Single replacements in a nanobody designed against an anti-sigma factor antagonist

The starting design was a nanobody (VHH) that could not be placed reliably on its target, an anti-sigma factor antagonist from Thiotrichaceae. All structures and changes in binding described here were computed, not measured.

Target sequence: MQVSTQTQGRFTIATILDTRMDATIAPQLKHSIAQLINEGHNCIILDISAVTFMDSSSLGALVSLLKMLGNRGDLIITGARGIVADLFKLTRMDRVFRMAVDVDTALGASLATA

Starting nanobody: QVQLQESGGGLVQPGGSLRLSCAASGFISSLDLMSWVRQAPGEGREWVSSIRWYTGKAYYADSVKGRFTIARDNVKNTLYLLMDSLKSDDTAVYYCAKLDLPPPSNKMGIYWGQGTQVTVSS

The predicted pose of the binder on its target:
């Protein structure tokens, strides 16, 4: 699994470069983002716009990361489209996660809660 | 370091129009995200619109899409918000914000203006 990171303001933008988020990468995903949280990056925007497939293992990893942040931060999902967006809606995870169409929309919207 | 100063607020009737300006003193990077955020009395802040300084690509909250237009002028170092079809729900203090890229470690990386009041009432 490959994750590219950059920062803007107090936000950390983590971009998933893989096209699949499934059981084979879910532990690595959790580890990579958990490391950012442990380093003090509490405001994370996860860009999954390159991802064309996601399963329940990867959703579970994302839920675990959100729980790890608790009230001290947030994990915002951006770029979900097609089957991936449908998975969030079907599982009602679009009610659990803050979601935005893209990174710049998420950055703008996050100013209201900053 | 940048300083942001908003202007152009005022009293307007429903259906009316206003143009807000945010003059920036200091450097705005081409990769900066410039934004408008508003806060009504007794409420939390609400994001309104953003523009990526280099590309001019604009982003809008659903509550203002089709009514508000964000724009920038690189020569004047000025951000604009053109507000049309104003409603009473648009009454708020409007703030200009600059989100830096790249941010210093341990810093917020957000610069705020002082705000300008917009009041929409009949």
């Amino acid at each position: 699994m490959q994750v590219s990171t950059q920062t803007q303001g107090r936000f950390t933008i983590a971009t998933i470069l893989d096209t699949r988020m499934d059981a084979t990468i879910a532990p690595q995903l959790k580890h990579s983002i958990a490391q950012l949280i442990n380093e003090g990056h509490n405001c994370i925007i996860l860009d999954i716009s390159a991802v064309t497939f996601m399963d329940s293992s990867s959703l579970g990893a994302l839920v675990s990361l959100l729980k790890m942040l608790g009230n001290r931060g947030d994990l915002i999902i951006t770029g979900a489209r097609g089957i991936v967006a449908d998975l969030f809606k079907l599982t009602r995870m679009d009610r659990v996660f803050r979601m935005a169409v893209d990174v710049d929309t998420a950055l703008g919207a996050s100013l209201a809660t900053a | 370091q940048v300083q942001l100063q908003e202007s152009g607020g005022g009293l307007v009737q429903p259906g009316g129009s206003l143009r807000l300006s945010c003059a920036a003193s200091g450097f705005i990077s081409s990769l900066d995200l410039m934004s408008w955020v508003r806060q009504a009395p007794g409420e939390g802040r609400e994001w309104v619109s953003s523009i990526r300084w280099y590309t001019g690509k604009a982003y809008y909250a659903d509550s203002v899409k089709g009514r508000f237009t964000i724009a920038r002028d690189n020569v004047k170092n000025t951000l604009y918000l053109l507000m049309d079809s104003l409603k009473s729900d648009d009454t708020a203090v409007y703030y200009c914000a600059k989100l830096d890229l790249p941010p210093p470690s341990n810093k917020m990386g957000i610069y705020w203006g002082q705000g300008t009041q917009v009041t929409v009432s009949s």

Residues are numbered sequentially along each chain, not by an antibody convention, and CDR1 to CDR3 are the nanobody's recognition loops. Each candidate carried one replacement in the nanobody and was compared with the parent sequence, meaning the best design up to that point. Only a candidate that ranked better became the new parent.

L33W, in CDR1, ranked worse than the starting design. It exchanged an aliphatic side chain for a much larger, rigid aromatic one. Neither version had a dependable position on the target, so the loss could not be traced to a contact.

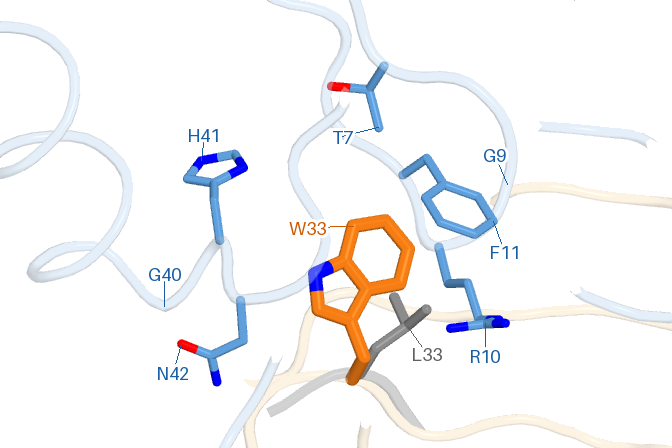
L33W with the old binder laid onto the new pose, showing the old side chain in gray, the new one in orange and target residues, including Gly9, Arg10 and Phe11, in blue. Only one of the repeated predictions is pictured each time, with dashes for its possible hydrogen bonds; the discussion ignores those that don't recur across predictions.

S50Y, in CDR2, was predicted to be deleterious. Tyrosine kept a hydroxyl group but carried it on a bulky ring. The binding mode stayed uncertain, leaving no contacts to explain the result.

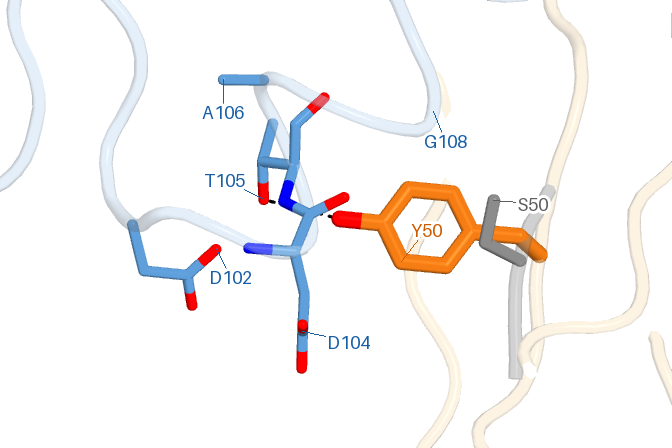
S50Y is shown with target residues Asp102, Asp104, Thr105, Ala106 and Gly108.

With S35Q, in CDR1, predicted binding was weaker. Glutamine is polar like serine but considerably longer. It may have lacked room, although the complex was too poorly defined to show this.

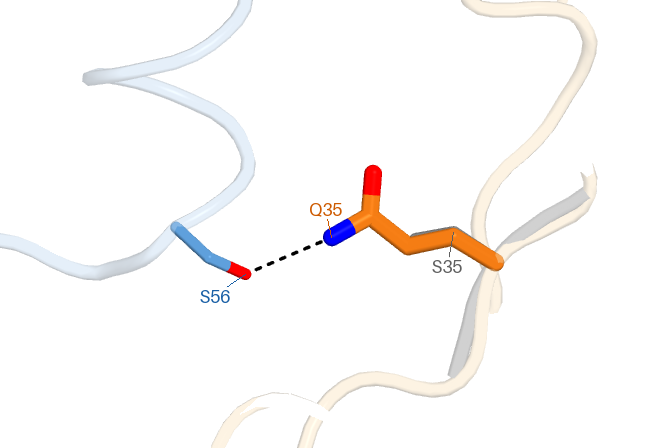
S35Q and target Ser56, with the old binder laid onto the new pose.

G109H, in CDR3, ranked worse. It introduced an imidazole ring where there had been no side chain, and the nanobody still found no settled orientation on the target.

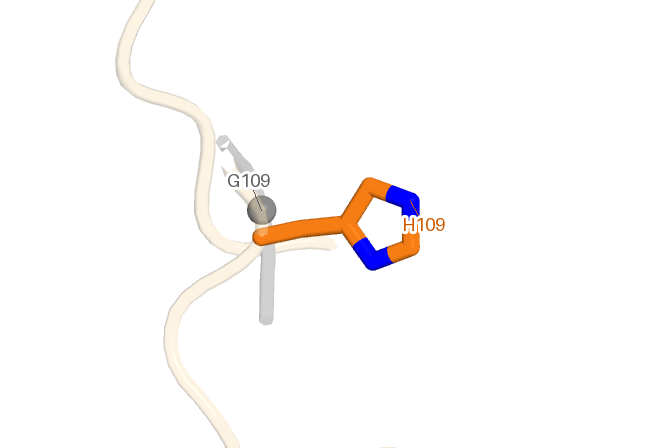
G109H, with no target residue near enough to be drawn.

The CDR3 replacement D100Y weakened predicted binding. It removed a negative charge and added aromatic bulk. Without a trustworthy model of either complex, the two effects could not be separated.

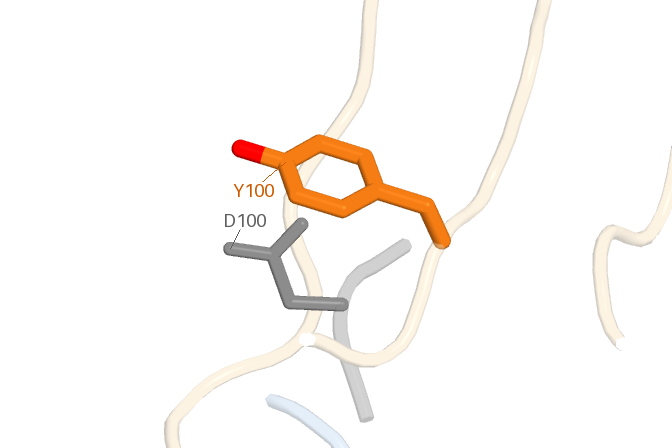
A close view of D100Y, with no target residue within drawing range.

L33N was predicted to be deleterious. Asparagine is close to leucine in size but polar, so a loss of hydrophobic character was a possible cause. The interface remained unresolved.

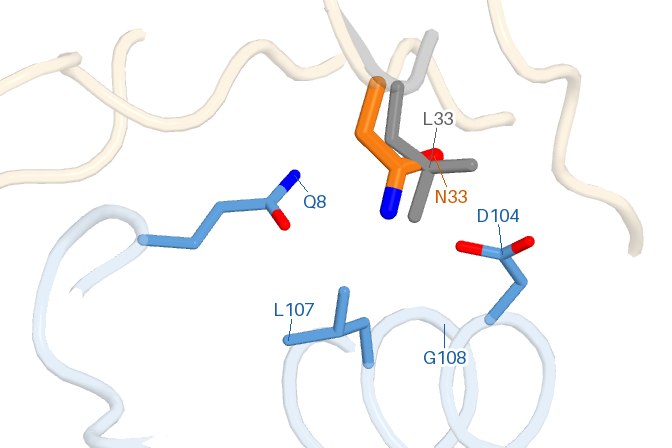
L33N alongside target residues Gln8, Asp104, Leu107 and Gly108.

The S50T candidate ranked worse, and its placement was again uncertain. Threonine adds only a methyl group to serine. Together with S50Y, this hinted that nanobody position 50 had little tolerance for extra bulk.

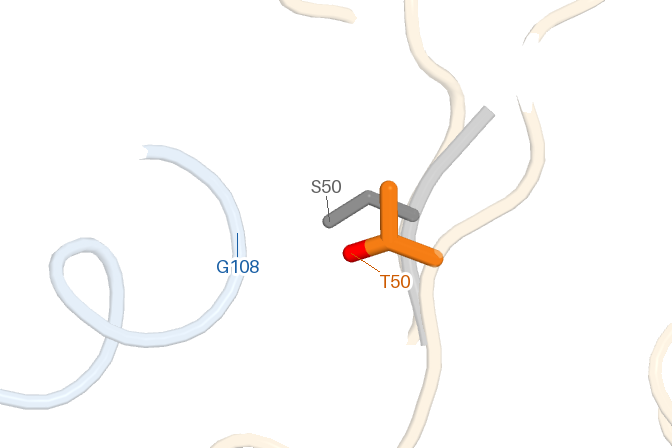
S50T is drawn with target Gly108.

Predicted binding was weaker with Y59E, in CDR2. An aromatic ring gave way to a flexible acidic side chain, but no reliable contacts were available on either side of the comparison. The starting design remained the parent sequence.

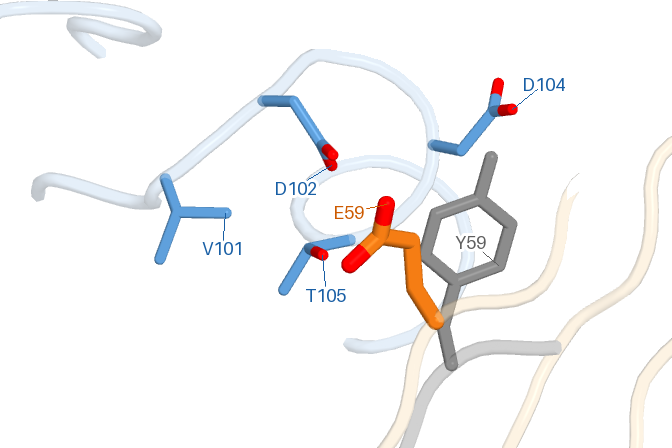
Y59E with target residues Val101, Asp102, Asp104 and Thr105.

M108E, in CDR3, ranked better and became the parent sequence. The nanobody now took up a defined position, in which the backbone of its Glu108 formed a hydrogen bond with the backbone of target Arg10. Because that bond did not involve the side chain, it did not explain the preference for glutamate. The negative charge may have helped orient the loop near the basic arginine.

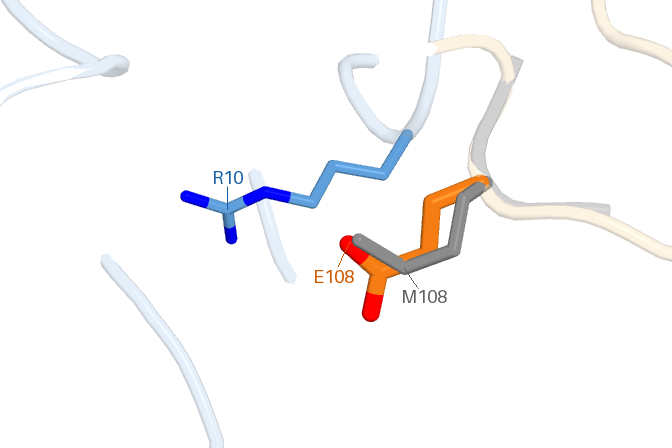
M108E is shown with target Arg10.

P102S, also in CDR3, was predicted to be beneficial and was carried forward. Nanobody Pro102 had only grazed target Thr7, and Ser102 made similarly light contact with target Gly9, while the neighboring nanobody Pro103 stopped resting against Thr7. These contacts did not account for the gain. Removing the proline ring may have freed the backbone to fit the target loop containing Gly9 and Arg10.

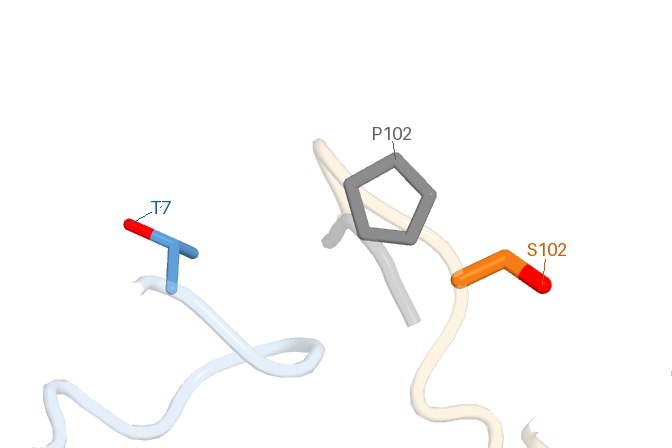
P102S is shown with target Thr7.

S35L ranked far worse than the M108E+P102S parent. Nanobody Ser35 had been in marginal contact with Leu111, on the target's C-terminal helix, whereas the leucine variant could no longer be placed with confidence. Although a hydrophobic neighbor was available, the larger side chain probably crowded the interface.

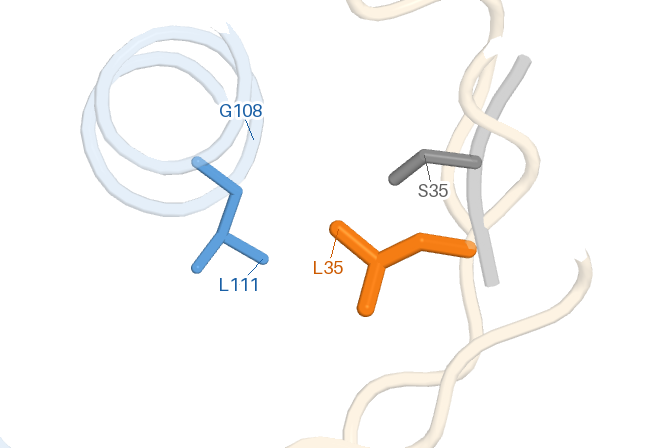
S35L with target residues Gly108 and Leu111.

With G109D, predicted binding was far stronger, and the parent sequence became M108E+P102S+G109D. Nanobody Gly109 had made no persistent contact with the target. Asp109 lay against target Arg10 and formed a salt bridge with it. Since histidine had not helped here in the starting design, the benefit probably came from the complementary charge more than from simply having a side chain.

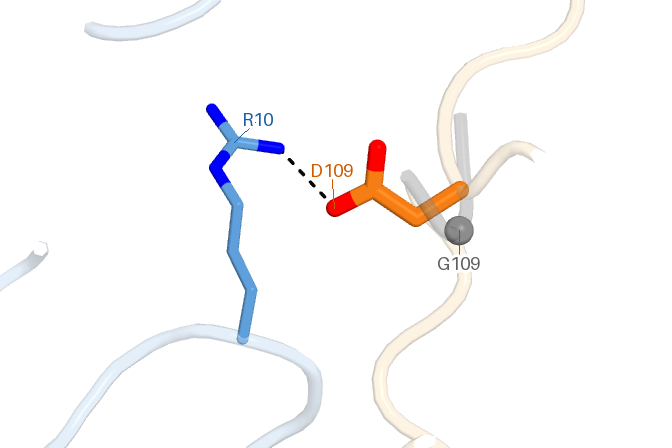
G109D is drawn with target Arg10.

R52H, in CDR2, was predicted to be strongly deleterious. Nanobody Arg52 had linked two parts of the target, through a hydrogen bond to Gln8 on a strand and a salt bridge to Asp104 on the helix. His52, shorter and mostly uncharged, offered only a hydrogen bond to Asp104. Elsewhere, nanobody Leu99 lost its contact with target Leu107, and a new one between nanobody Ile110 and target Arg10 evidently did not compensate.

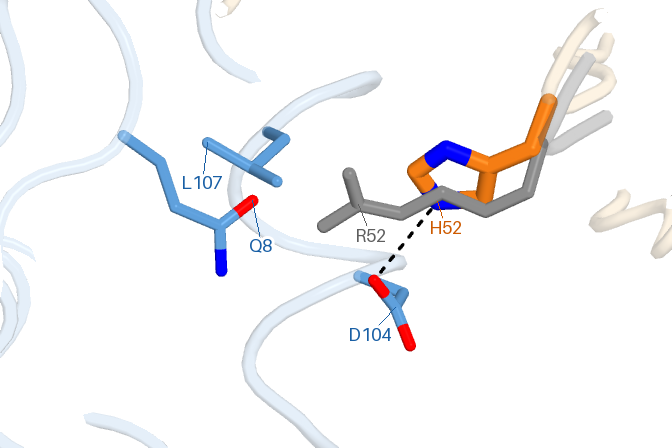
R52H with target residues Gln8, Asp104 and Leu107.

L99F, in CDR3, ranked worse. Nanobody Leu99 had nestled against target Phe11 and Leu107, and Phe99 kept both partners while also reaching target Arg10 and Leu111. Wider contact therefore did not mean a better design. The flat, rigid ring may have fitted this hydrophobic patch less well than leucine.

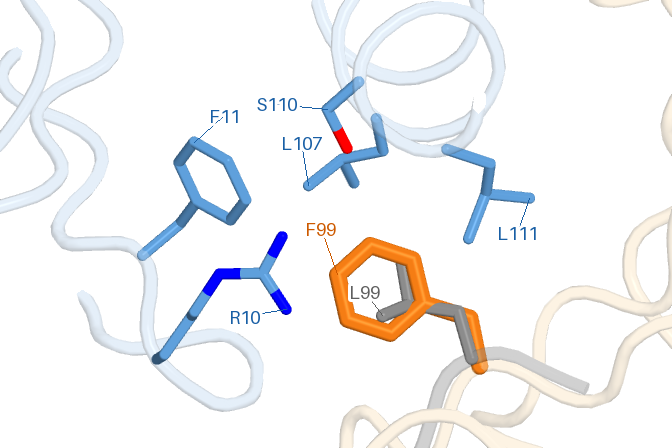
L99F among target residues Arg10, Phe11, Leu107, Ser110 and Leu111.

L33T made predicted binding far weaker. In the parent sequence, nanobody Leu33 sat against target Leu107, but with the shorter, more polar threonine the defined binding mode was lost. Taken with the tryptophan and asparagine candidates, this suggested that the position needed both hydrophobic character and moderate size.

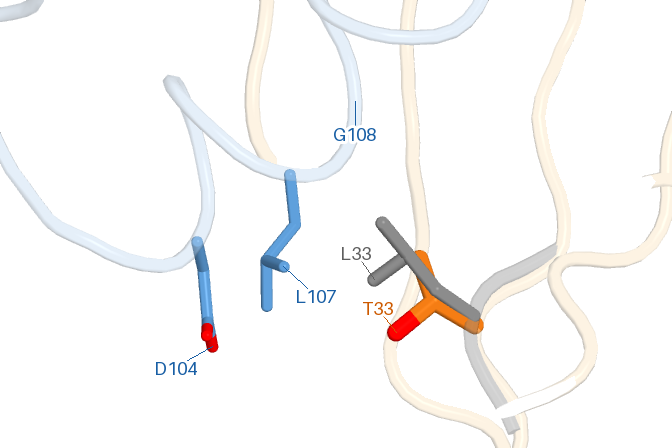
L33T with target Asp104, Leu107 and Gly108, the variant laid onto the earlier design's pose.

D109Y ranked far worse. Nanobody Tyr109 still leaned on target Arg10 but could not form the salt bridge, and added packing between nanobody Arg52 and target Asp104 did not offset the change. Contact with Arg10 appeared to be a poor substitute for charge pairing.

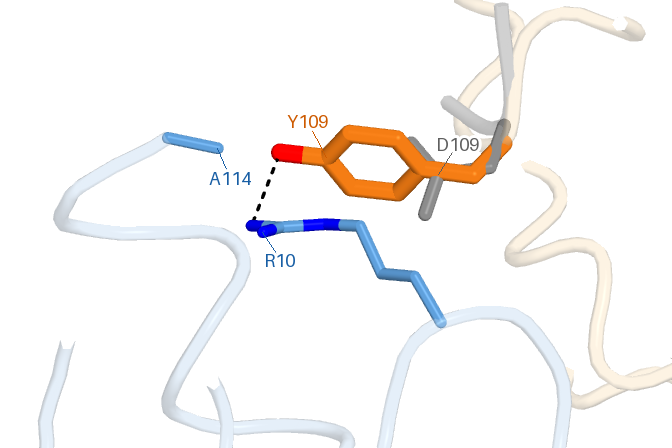
D109Y with target residues Arg10 and Ala114.

D109N was predicted to be deleterious. The salt bridge disappeared and nanobody Asn109 only brushed target Arg10, although nanobody Arg52 again gained packing against target Asp104. Because asparagine has nearly the shape of aspartate without its charge, this comparison gave the most direct support for an electrostatic role at position 109.

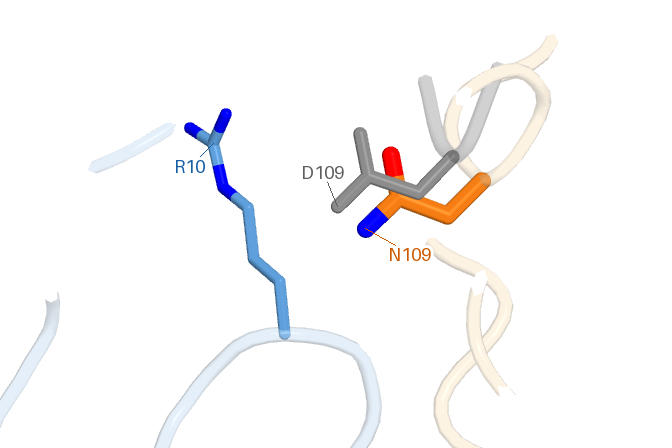
D109N is shown with target Arg10.

Predicted binding was far weaker with S35H. The slight contact between nanobody Ser35 and target Leu111 gave way to a complex with no dependable arrangement. Glutamine, leucine and histidine differ in chemistry but are all larger than serine, which made size the likeliest common cause.

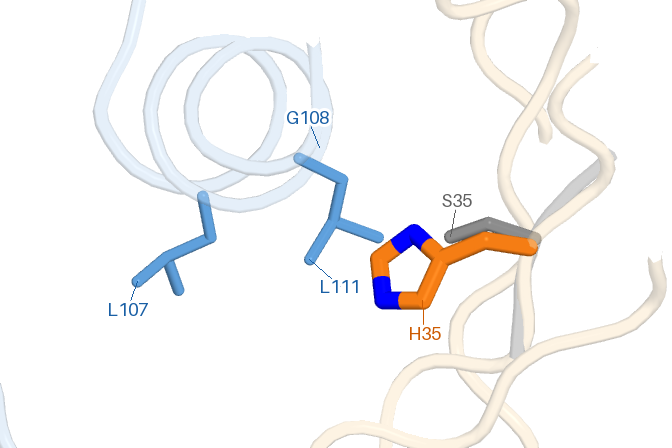
S35H with target residues Leu107, Gly108 and Leu111.

The R52V candidate ranked far worse. Short, nonpolar valine could reproduce neither arginine's hydrogen bond to target Gln8 nor its salt bridge to target Asp104, and the nanobody's position became uncertain. As with histidine, the loss of reach and positive charge was the probable reason.

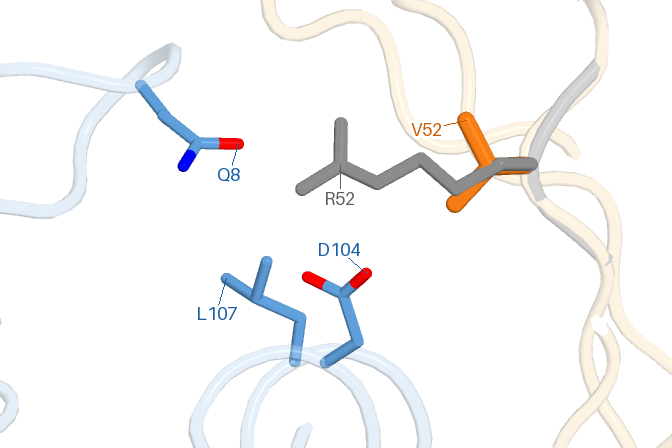
R52V with target Gln8, Asp104 and Leu107, the variant laid onto the earlier design's pose.

The best design in the series was M108E+P102S+G109D, with all three replacements in CDR3. It ranked far better than the starting design, and its interface was predicted with confidence.

Final nanobody: QVQLQESGGGLVQPGGSLRLSCAASGFISSLDLMSWVRQAPGEGREWVSSIRWYTGKAYYADSVKGRFTIARDNVKNTLYLLMDSLKSDDTAVYYCAKLDLSPPSNKEDIYWGQGTQVTVSS

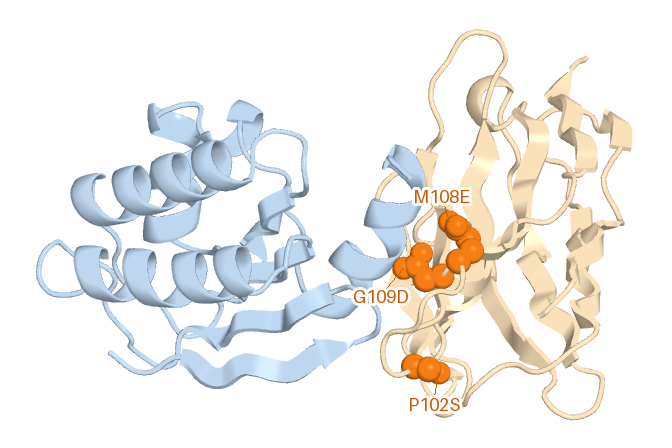
The whole final complex, with the target in pale blue, the nanobody in pale orange and the side chains changed by M108E+P102S+G109D as orange spheres.

In the final model, the nanobody engaged two regions of the target. Along the C-terminal helix, target Leu107 was covered by nanobody Leu33, Leu99 and Leu101, and target Leu111 by nanobody Val37, Ile110 and Trp112. From the nanobody framework, Trp47 lay across target Thr105, Gly108 and Ala109, and Arg45 met target Ala112. Nanobody Tyr59 rested against target Asp102 and Asp104 and hydrogen-bonded to the latter, an acidic setting that may explain the Y59E result.

At the second region, target Gln8 to Phe11, the backbones of nanobody Leu101 and Ser102 both formed hydrogen bonds with the backbone of target Gly9. The earlier bond from nanobody Glu108 was not among the final contacts, so any continuing contribution from that residue may have been indirect.

Overall, the predictions favored a binder that combined hydrophobic cover of the target helix with two salt bridges, one from an aspartate at binder position 109 to target Arg10 and one from an arginine at binder position 52 to target Asp104. Elsewhere on the binder they preferred medium-sized aliphatic side chains at 33 and 99, tyrosine at 59, small serines at 35 and 50, serine over proline at 102 and glutamate over methionine at 108. They disfavored removing the charge at 52 or 109, adding bulk at 35 or 50, placing an aromatic ring at 33, 99 or 100, making 33 polar, and putting an acid at 59 beside the target's aspartates.